Engineer: What is the target, and where is its site?

Analyst: It is a ChrR-like cupin domain protein from Pseudomonadota. The site spans strands and loops, mixing hydrophobic and charged side chains. All structures and outcomes here are computed predictions, not measurements.

Engineer: The target sequence is: MKKFLSIFTFFALVPFLLAQESEEGFARLTPDQMEWTVRENGTSFVLLEGAPGAEGFYVYRVKSPPGTFTTPHYHSKDRYVTVIAGTWHTGFNADGDPENTVPLGPGSYVKHPAGGVHYDGAKDEEVIVEIRGIGPVESVYLEQ

The starting minibinder, our first reference, is: MSLRSKLERLQLAVLKNPGSEEAKKMFEEFAKEYGLEDKISYEEFVEKAEEYHEDGNSEENIIKFVKFIQKLILEDQDV

Predicted complex (target, then binder):
């Protein structure tokens, strides 16, 4: 049996991929072009792609002031985090104690798996993280 | 296309003729794309589109409108 199956499989895998020579679908944003929305607790966010409440890929950023921590919670789907600026402090499970966290500087990669309980925040400096995943995703907070 | 660009296009269509089936369909597609189907009605969207047009400064107005919509998209999200 010669390589005939390999050719057929290749055609089946690429039927939707067309090169384009337009700006359609491209996005480029500098920090100055990002329009942050501030929450009542002082954290702020900006949407870059899609929406976490919709089906499909999403990207957004969170900016956390010094001294801001989440309480133990989990997400209904895998979520991926990159530290953009500052030092992000992360902890696992229902501990919730900022002293039981690991510091992660700019460029750090984190995966929060679906159902994985975590808490995180900023200590001495502002932190910016970029969050991405496949929606819809829910956040579930543990009772106190 | 960015959230701002899509919102500008939709706002223009809504302000031109809020009763048109084209404007309503554009809103429905936008709301589905950003997970807003249960967070804002077409009637409320029209009111906000008009509100964020009244101040005379189109750049400041669109930024306010983007921030309002972005708040709805992300209000239940955390890290």
């Amino acid at each position: 049996m010669k390589k005939f199956l390999s050719i057929f499989t290749f055609f089946a895998l690429v039927p939707f991929l067309l090169a384009q020579e337009s700006e359609e679908g491209f996005a480029r944003l500098t920090p100055d072009q990002m329009e942050w929305t501030v929450r009542e607790n002082g954290t702020s966010f900006v949407l870059l792609e899609g929406a976490p409440g919709a089906e499909g890929f999403y990207v957004y950023r969170v900016k956390s002031p010094p001294g801001t921590f989440t309480t133990p919670h989990y997400h209904s789907k895998d979520r991926y985090v990159t530290v953009i600026a500052g030092t992000w402090h992360t902890g696992f499970n229902a501990d919730g104690d900022p002293e039981n966290t690991v510091p992660l500087g700019p460029g750090s990669y984190v995966k929060h798996p679906a159902g994985g309980v975590h808490y995180d925040g900023a200590k001495d400096e502002e932190v910016i993280v970029e969050i991405r995943g496949i929606g819809p995703v829910e956040s579930v907070y543990l009772e106190q | 296309m960015s959230l701002r660009s899509k919102l500008e296009r939709l706002q223009l269509a809504v302000l031109k003729n809020p009763g048109s089936e084209e404007a309503k369909k554009m809103f429905e597609e936008f709301a589905k794309e950003y997970g807003l189907e249960d967070k804002i009605s077409y009637e409320e969207f029209v009111e906000k589109a008009e509100e964020y047009h009244e101040d005379g400064n189109s750049e400041e107005n669109i930024i306010k409108f983007v921030k309002f919509i972005q708040k709805l998209i992300l209000e239940d999200q955390d890290v």

Would the binder mutations p.Gln70Ser and p.Asp78Asn hurt binding? Gln70, in helix 4, hydrogen-bonds to target Thr37 and the backbone of Glu35, Phe45 and Leu47. Asp78, in the tail, bonds to target Tyr60, Arg79 and Tyr141.

Analyst: Yes, they're predicted to hurt. Both positions lose those bonds, and serine is probably too short to span the site.

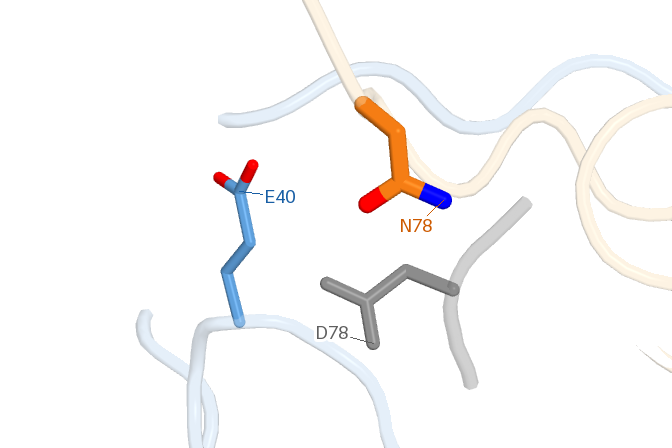
p.Asp78Asn with target Glu40, showing the old side chain gray, the new orange and the target blue. Here and below, any dashes link polar atoms that lie close in one sampled model; the text goes by what most predictions agree on, which may be fewer bonds.

Engineer: Good or bad for binding: p.Lys32Met with p.Gln70Asn? Lys32 grazes target Ala54, while Gln70 makes that bond network.

Analyst: Bad, as modelled. Met32 still grazes, but Asn70 retains only target Phe45. The same amide, one carbon shorter, apparently cannot reach its partners.

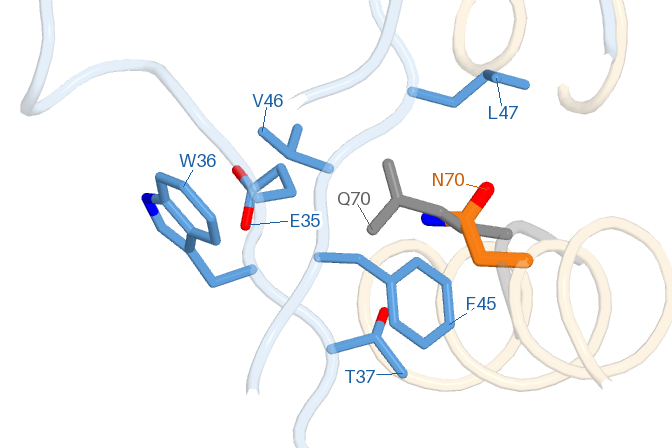
p.Gln70Asn with target Thr37, Phe45 and Leu47.

Engineer: How would p.Tyr34Ile with p.Gln77Gly change the interaction? Tyr34, in helix 2, covers target Leu47, Gly50 and Ala51. Gln77, in the tail, meets target Arg39, Pro52, Tyr60 and Arg79.

Analyst: It is expected to weaken. Ile34 keeps only target Gly50, and Gly77 only a backbone bond to Arg39, so lost coverage may be responsible.

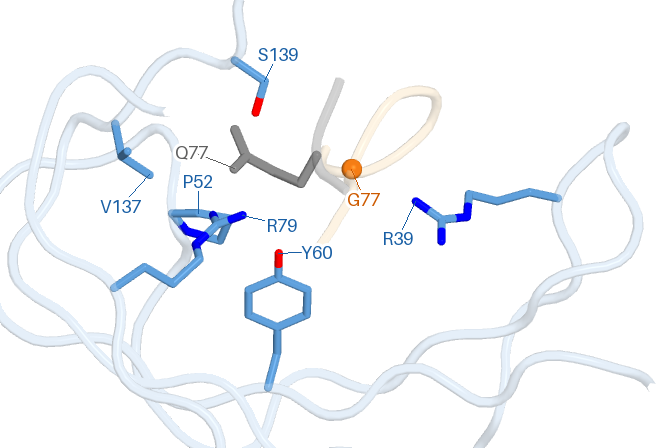
p.Gln77Gly with target Arg39, Pro52 and Arg79.

Engineer: State how p.Met1Leu, p.Tyr34Glu, p.Asp78Ser and p.Val79Arg alter the interaction. Met1 has no steady partner, Tyr34 and Asp78 sit as before, and Val79 nestles among target Val62, Trp88 and Ile131.

Analyst: Predicted binding is greatly diminished, with no reliable placement. Putting charges into hydrophobic contacts is a plausible cause.

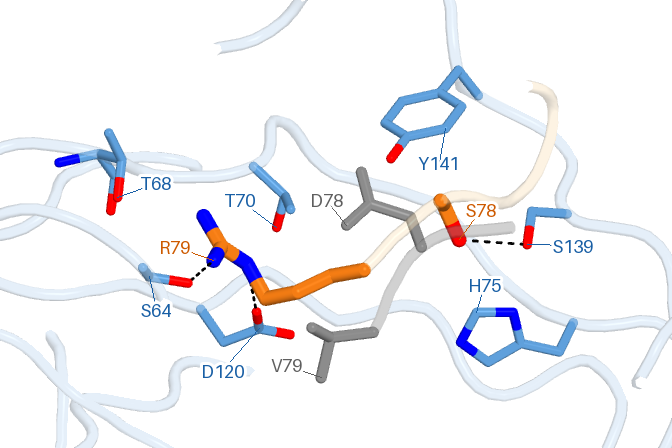
p.Val79Arg and p.Asp78Ser with target His75, Asp120 and Tyr141.

Engineer: Would p.Leu74Met with p.Asp78Asn hurt? Leu74, in helix 4, lies against target Phe45, Leu47, Pro52 and Tyr60, and Asp78 makes its hydrogen bonds.

Analyst: No, it should help, by prediction, and this variant becomes the reference. Met74 keeps that patch, perhaps fitting it more flexibly, and Asn78 rests on target Tyr141. Binder Met1 and Leu3 also gain contacts, so the credit is uncertain.

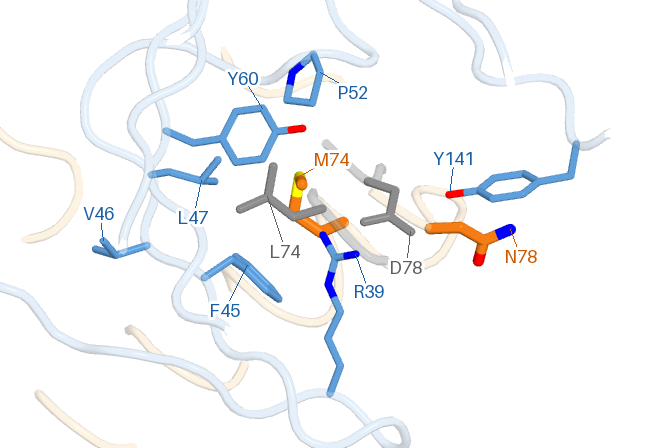
p.Leu74Met and p.Asp78Asn with target Phe45, Tyr60 and Tyr141.

Engineer: Good or bad: p.Tyr34Phe with p.Val79Ile? Tyr34 now touches target Gly50, and Val79 target Tyr141.

Analyst: Neither, as computed, so the reference stays. Phe34 keeps its contact, suggesting the hydroxyl is dispensable. Ile79 moves to target Arg39, Phe45 and Val62.

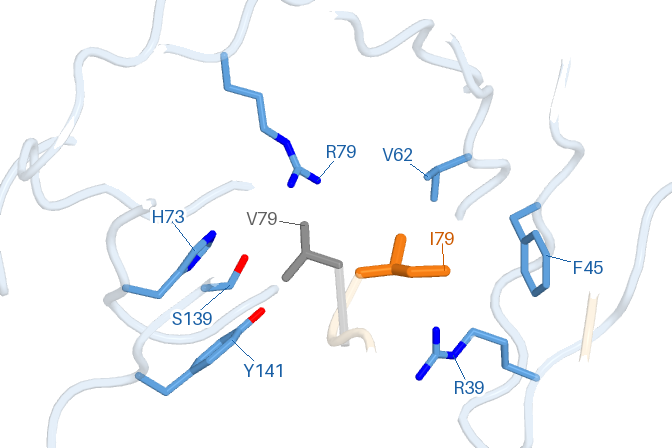
p.Val79Ile with target Arg39, Phe45 and Val62.

Engineer: How would p.Leu3His, p.Lys32Arg, p.Tyr34Met and p.Lys67Ile change things? Leu3 meets target Leu47 and Tyr34 meets Gly50. Lys32 brushes target Ala54, and Lys67 brushes Glu35 through Thr37.

Analyst: They would weaken predicted binding. Yet His3 bonds to the target backbone, Ile67 touches target Thr37, and the others keep their partners. The contacts don't explain the decline.

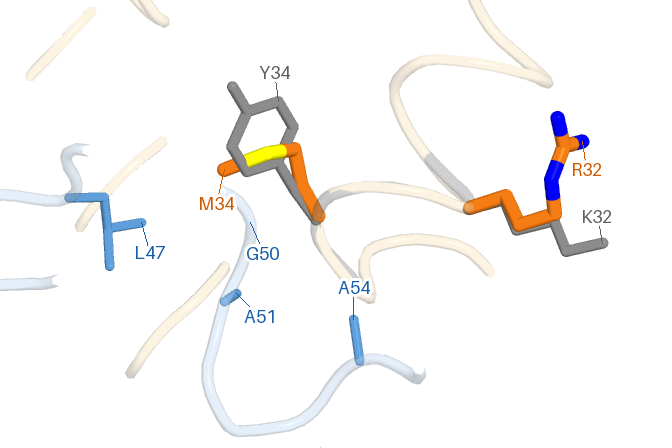
p.Tyr34Met and p.Lys32Arg with target Gly50 and Ala54.

Engineer: State the effect of p.Ile63Val with p.Gln77His. Ile63 touches target Glu35, and Gln77 target Pro52.

Analyst: The modelled interaction is essentially unaltered. Both contacts survive. His77 adds a backbone bond to target Arg39, perhaps offset by binder Asn78 leaving target Tyr141.

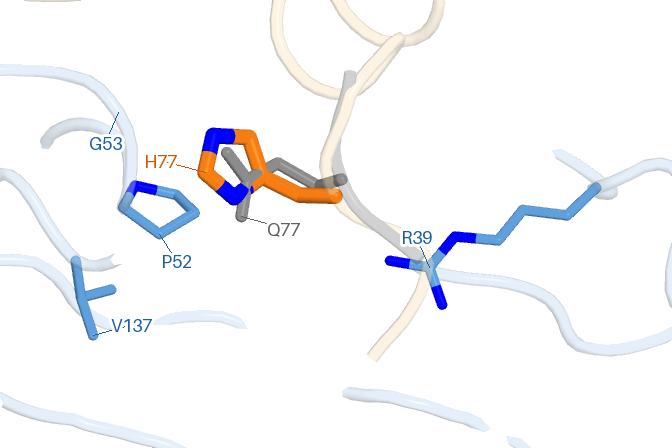
p.Gln77His with target Arg39 and Pro52.

Engineer: Would p.Tyr34Glu with p.Ile73Lys hurt? Tyr34 sits against target Gly50, and Ile73 against target Leu47.

Analyst: Yes, it's predicted to hurt badly, leaving no dependable pose. Again, charges replace hydrophobic contacts, where shedding their water is probably costly.

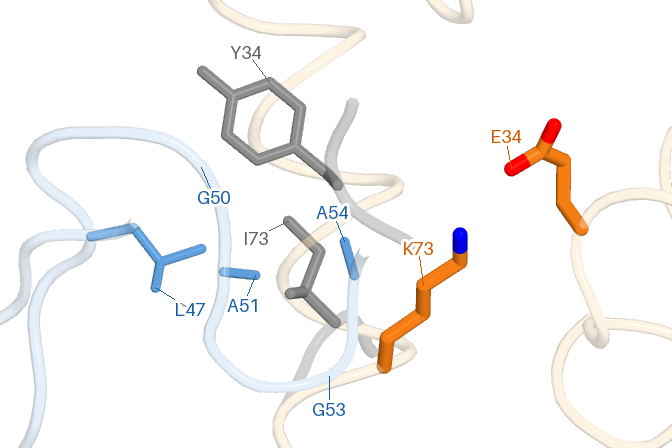
p.Ile73Lys and p.Tyr34Glu with target Leu47 and Gly50.

Engineer: Good or bad: p.Arg9Tyr with p.Glu33Ala? Arg9, in helix 1, forms a salt bridge with target Glu24. Glu33 sits near the like-charged target Glu49.

Analyst: Bad, by prediction. Tyr9 touches target Phe16 instead, and binder Leu3 loses target Leu47. Losing the bridge may outweigh any relief from repulsion.

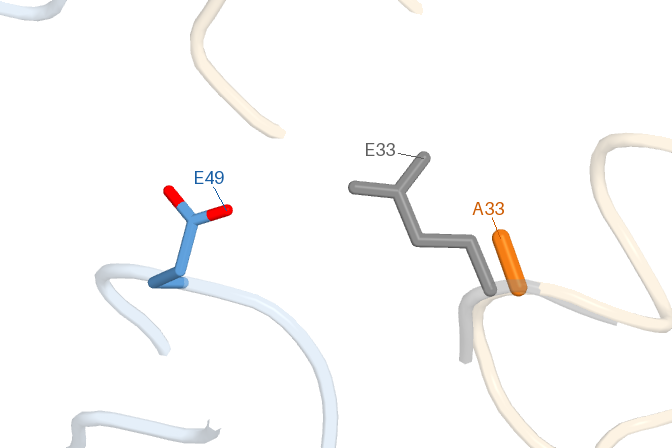
p.Glu33Ala with target Glu49.

Engineer: How would p.Ile62Met, p.Lys67Gln, p.Lys71Glu and p.Val79Phe change the interaction? Ile62 has no steady partner, both lysines skim the target around Thr37, and Val79 touches target Tyr141.

Analyst: They are expected to strengthen it, and all carry forward. Met62 remains uninvolved. Gln67 bonds to target Trp36 and Thr37, Glu71 forms a salt bridge with target Arg39, and Phe79 covers target Phe45, Tyr60 and Val62. Complementary charge and aromatic packing could both contribute.

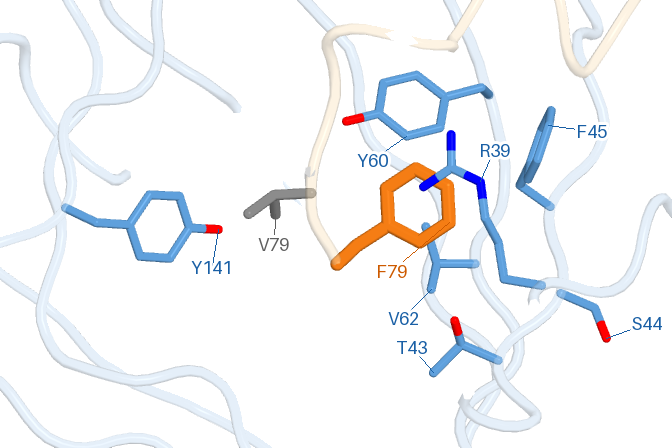
p.Val79Phe with target Arg39, Phe45, Tyr60 and Val62.

Engineer: State how p.Ser2Thr with p.Glu59Asn alters binding. Ser2 touches target Leu29, and Glu59 lies near target Glu35.

Analyst: Predicted binding is enhanced, making this the reference. Thr2 also reaches target Ala27, and neutral Asn59 removes a likely repulsion. Either could account for it.

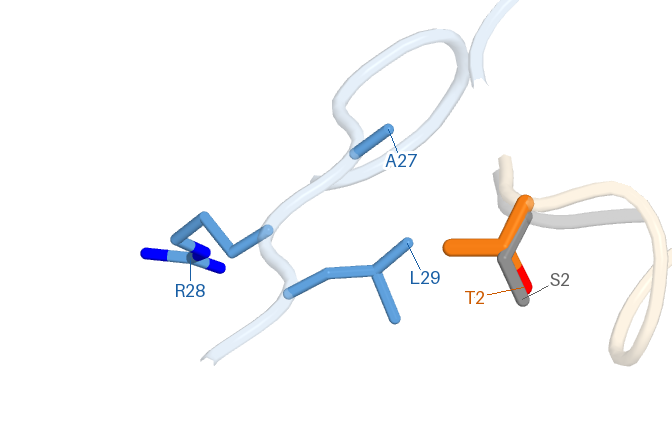
p.Ser2Thr with target Ala27 and Leu29.

Engineer: Would p.Ile63Lys, p.Ile73Leu, p.Gln77Met and p.Phe79Ile hurt? Respectively, the old residues meet target Glu35, Leu47, Pro52 and the patch around Phe45.

Analyst: Yes, they're predicted to. Most contacts persist, but Ile79 gives up target Arg39 and Tyr60, and binder Leu3 loses target Leu47. The smaller side chain at 79 may cover too little.

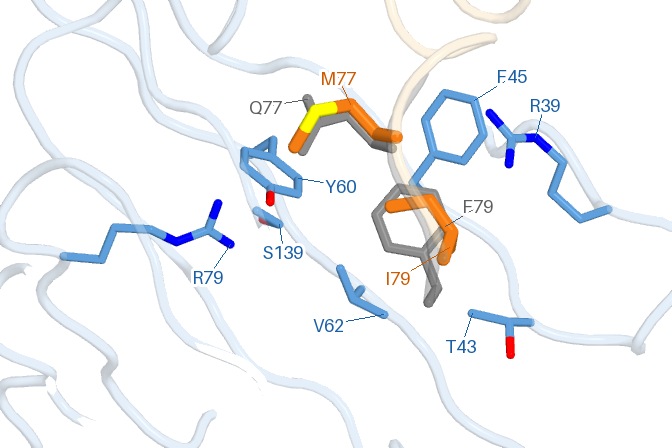
p.Phe79Ile and p.Gln77Met with target Arg39, Phe45 and Tyr60.

Engineer: Good or bad: p.Thr2Trp, p.Gly35Ile, p.Ile63Asn and p.Gln70Val? Thr2 meets target Ala27 and Leu29, Gly35 grazes target Ala54, Ile63 touches target Glu35, and Gln70 bonds across the site.

Analyst: Very bad, as modelled. Asn63 gains a bond to target Glu35, but the binder's N-terminus loses contacts and Val70 keeps only target Phe45. Valine's side chain cannot hydrogen-bond, which makes it a likely contributor.

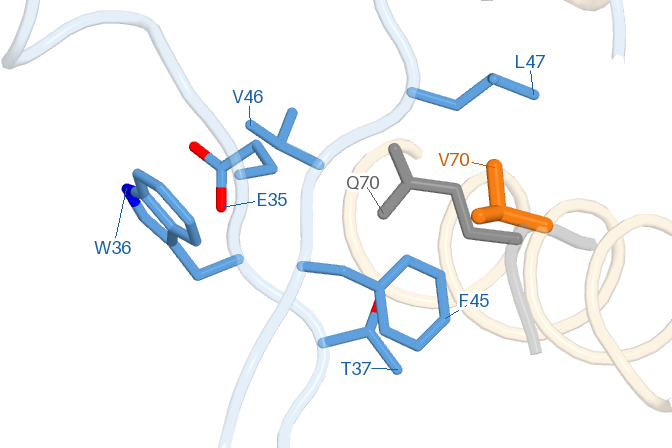
p.Gln70Val with target Glu35, Thr37 and Phe45.

Engineer: How would p.Ser5Glu with p.Gln77His change things? Ser5 has no steady partner, and Gln77 meets target Arg39 and Pro52.

Analyst: They likely wouldn't change predicted binding, so neither is kept. Glu5 stays uninvolved, and His77 reproduces glutamine's contacts.

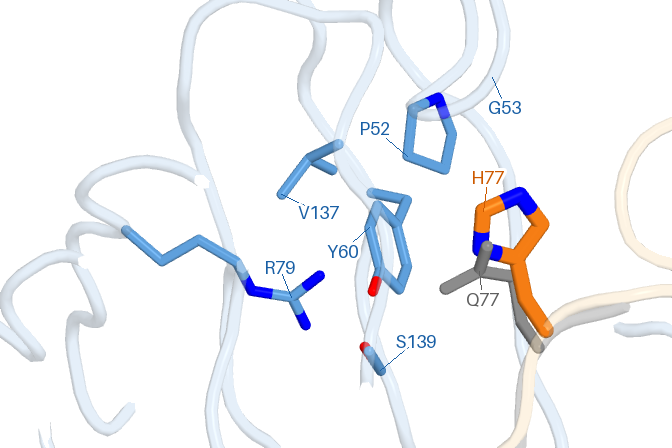
p.Gln77His with target Pro52 and Tyr60.

Engineer: State the effect of p.Leu3Phe with p.Met74Gln. Leu3 touches target Leu47, and Met74 fills the patch of target Phe45, Leu47, Pro52 and Tyr60.

Analyst: The computed interaction is greatly diminished. Phe3 keeps its partner, but Gln74 touches only target Arg39 and Phe45. The binder shifts and its Glu71 salt bridge breaks. A polar amide probably suits this greasy patch poorly.

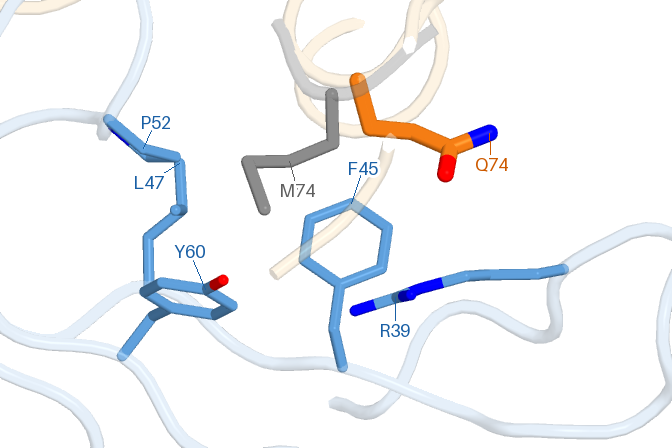
p.Met74Gln with target Phe45, Leu47, Pro52 and Tyr60.

Engineer: Would p.Leu3Phe with p.Glu33Ala hurt? Leu3 meets target Leu47, and Glu33 neighbors target Glu49.

Analyst: No, likely no real effect in the prediction, and the reference stays. Phe3 holds its contact while Ala33 merely skims the target. That points toward p.Met74Gln and, less directly, p.Arg9Tyr as the costly partners earlier.

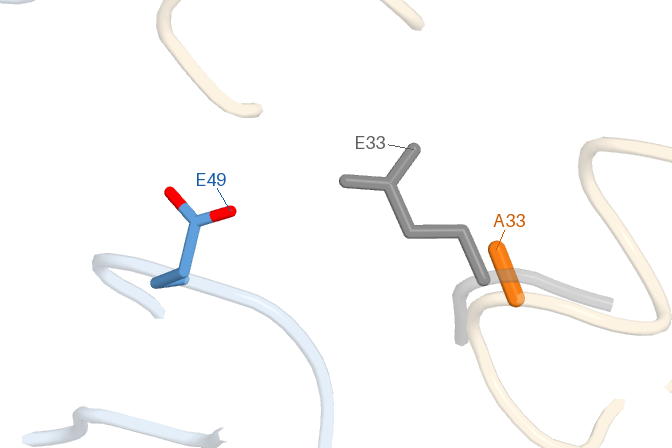
p.Glu33Ala with target Glu49.

Engineer: Good or bad: p.Leu3Phe, p.Tyr34Leu, p.Gln67Tyr and p.Ile73Val? Leu3 and Ile73 touch target Leu47, Tyr34 touches target Gly50, and Gln67 bonds to target Trp36 and Thr37.

Analyst: Bad, as computed. Tyr67 lies against those residues without bonding, and binder Phe79 loses target Thr43 and Tyr60. The other mutated positions keep their partners, so these losses may be the cause.

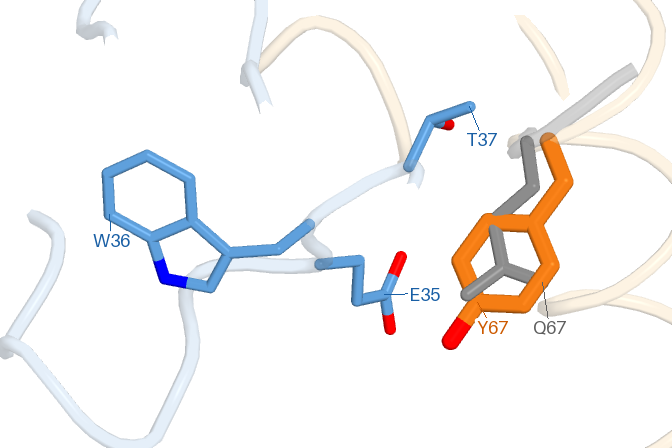
p.Gln67Tyr with target Glu35, Trp36 and Thr37.

Engineer: How would p.Leu3Phe with p.Gln77His change the interaction? Leu3 meets target Leu47, and Gln77 target Arg39 and Pro52.

Analyst: It is expected to stay about the same, so neither is kept. The contacts persist, suggesting both positions tolerate these rings.

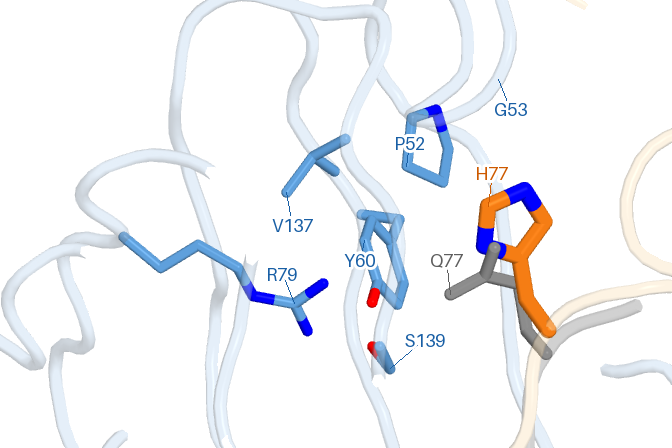
p.Gln77His with target Pro52 and Tyr60.

Engineer: Which design is best overall?

Analyst: The one carrying p.Ser2Thr, p.Glu59Asn, p.Ile62Met, p.Lys67Gln, p.Lys71Glu, p.Leu74Met, p.Asp78Asn and p.Val79Phe. It has a confidently modelled interface and is predicted to bind far better than the start.

Its sequence is: MTLRSKLERLQLAVLKNPGSEEAKKMFEEFAKEYGLEDKISYEEFVEKAEEYHEDGNSNENMIKFVQFIQELIMEDQNF

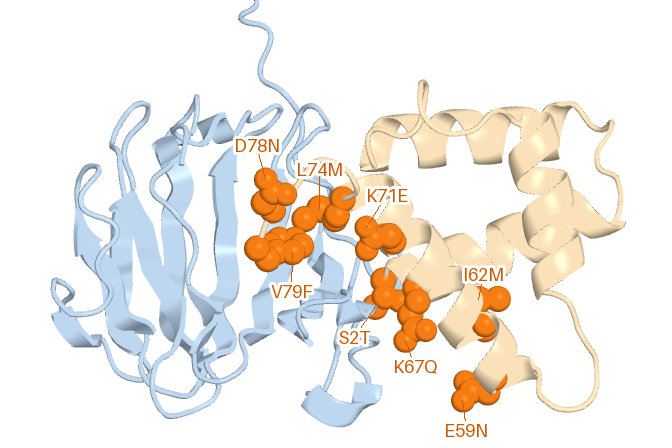
The final complex, with the target pale blue, the binder pale orange and changed side chains as orange spheres.

Engineer: What does this target want from a binder?

Analyst: The predictions favor an interface carried by helix 4 and the tail. Binder position 70 needs glutamine's reach to bond with target Thr37 and the nearby backbone. Positions 73 and 74 want hydrophobic side chains around target Leu47, with an aromatic at 79 over target Phe45, Tyr60 and Val62. Glutamine at 67 and an acid at 71, facing target Arg39, add polar support, while binder Arg9 seems worth keeping.

They disfavor shortening Gln70, making 74 polar, or placing charges at 34 and 73, and they hint against an acid near target Glu35. Because the mutations came in groups, each of these preferences is an inference.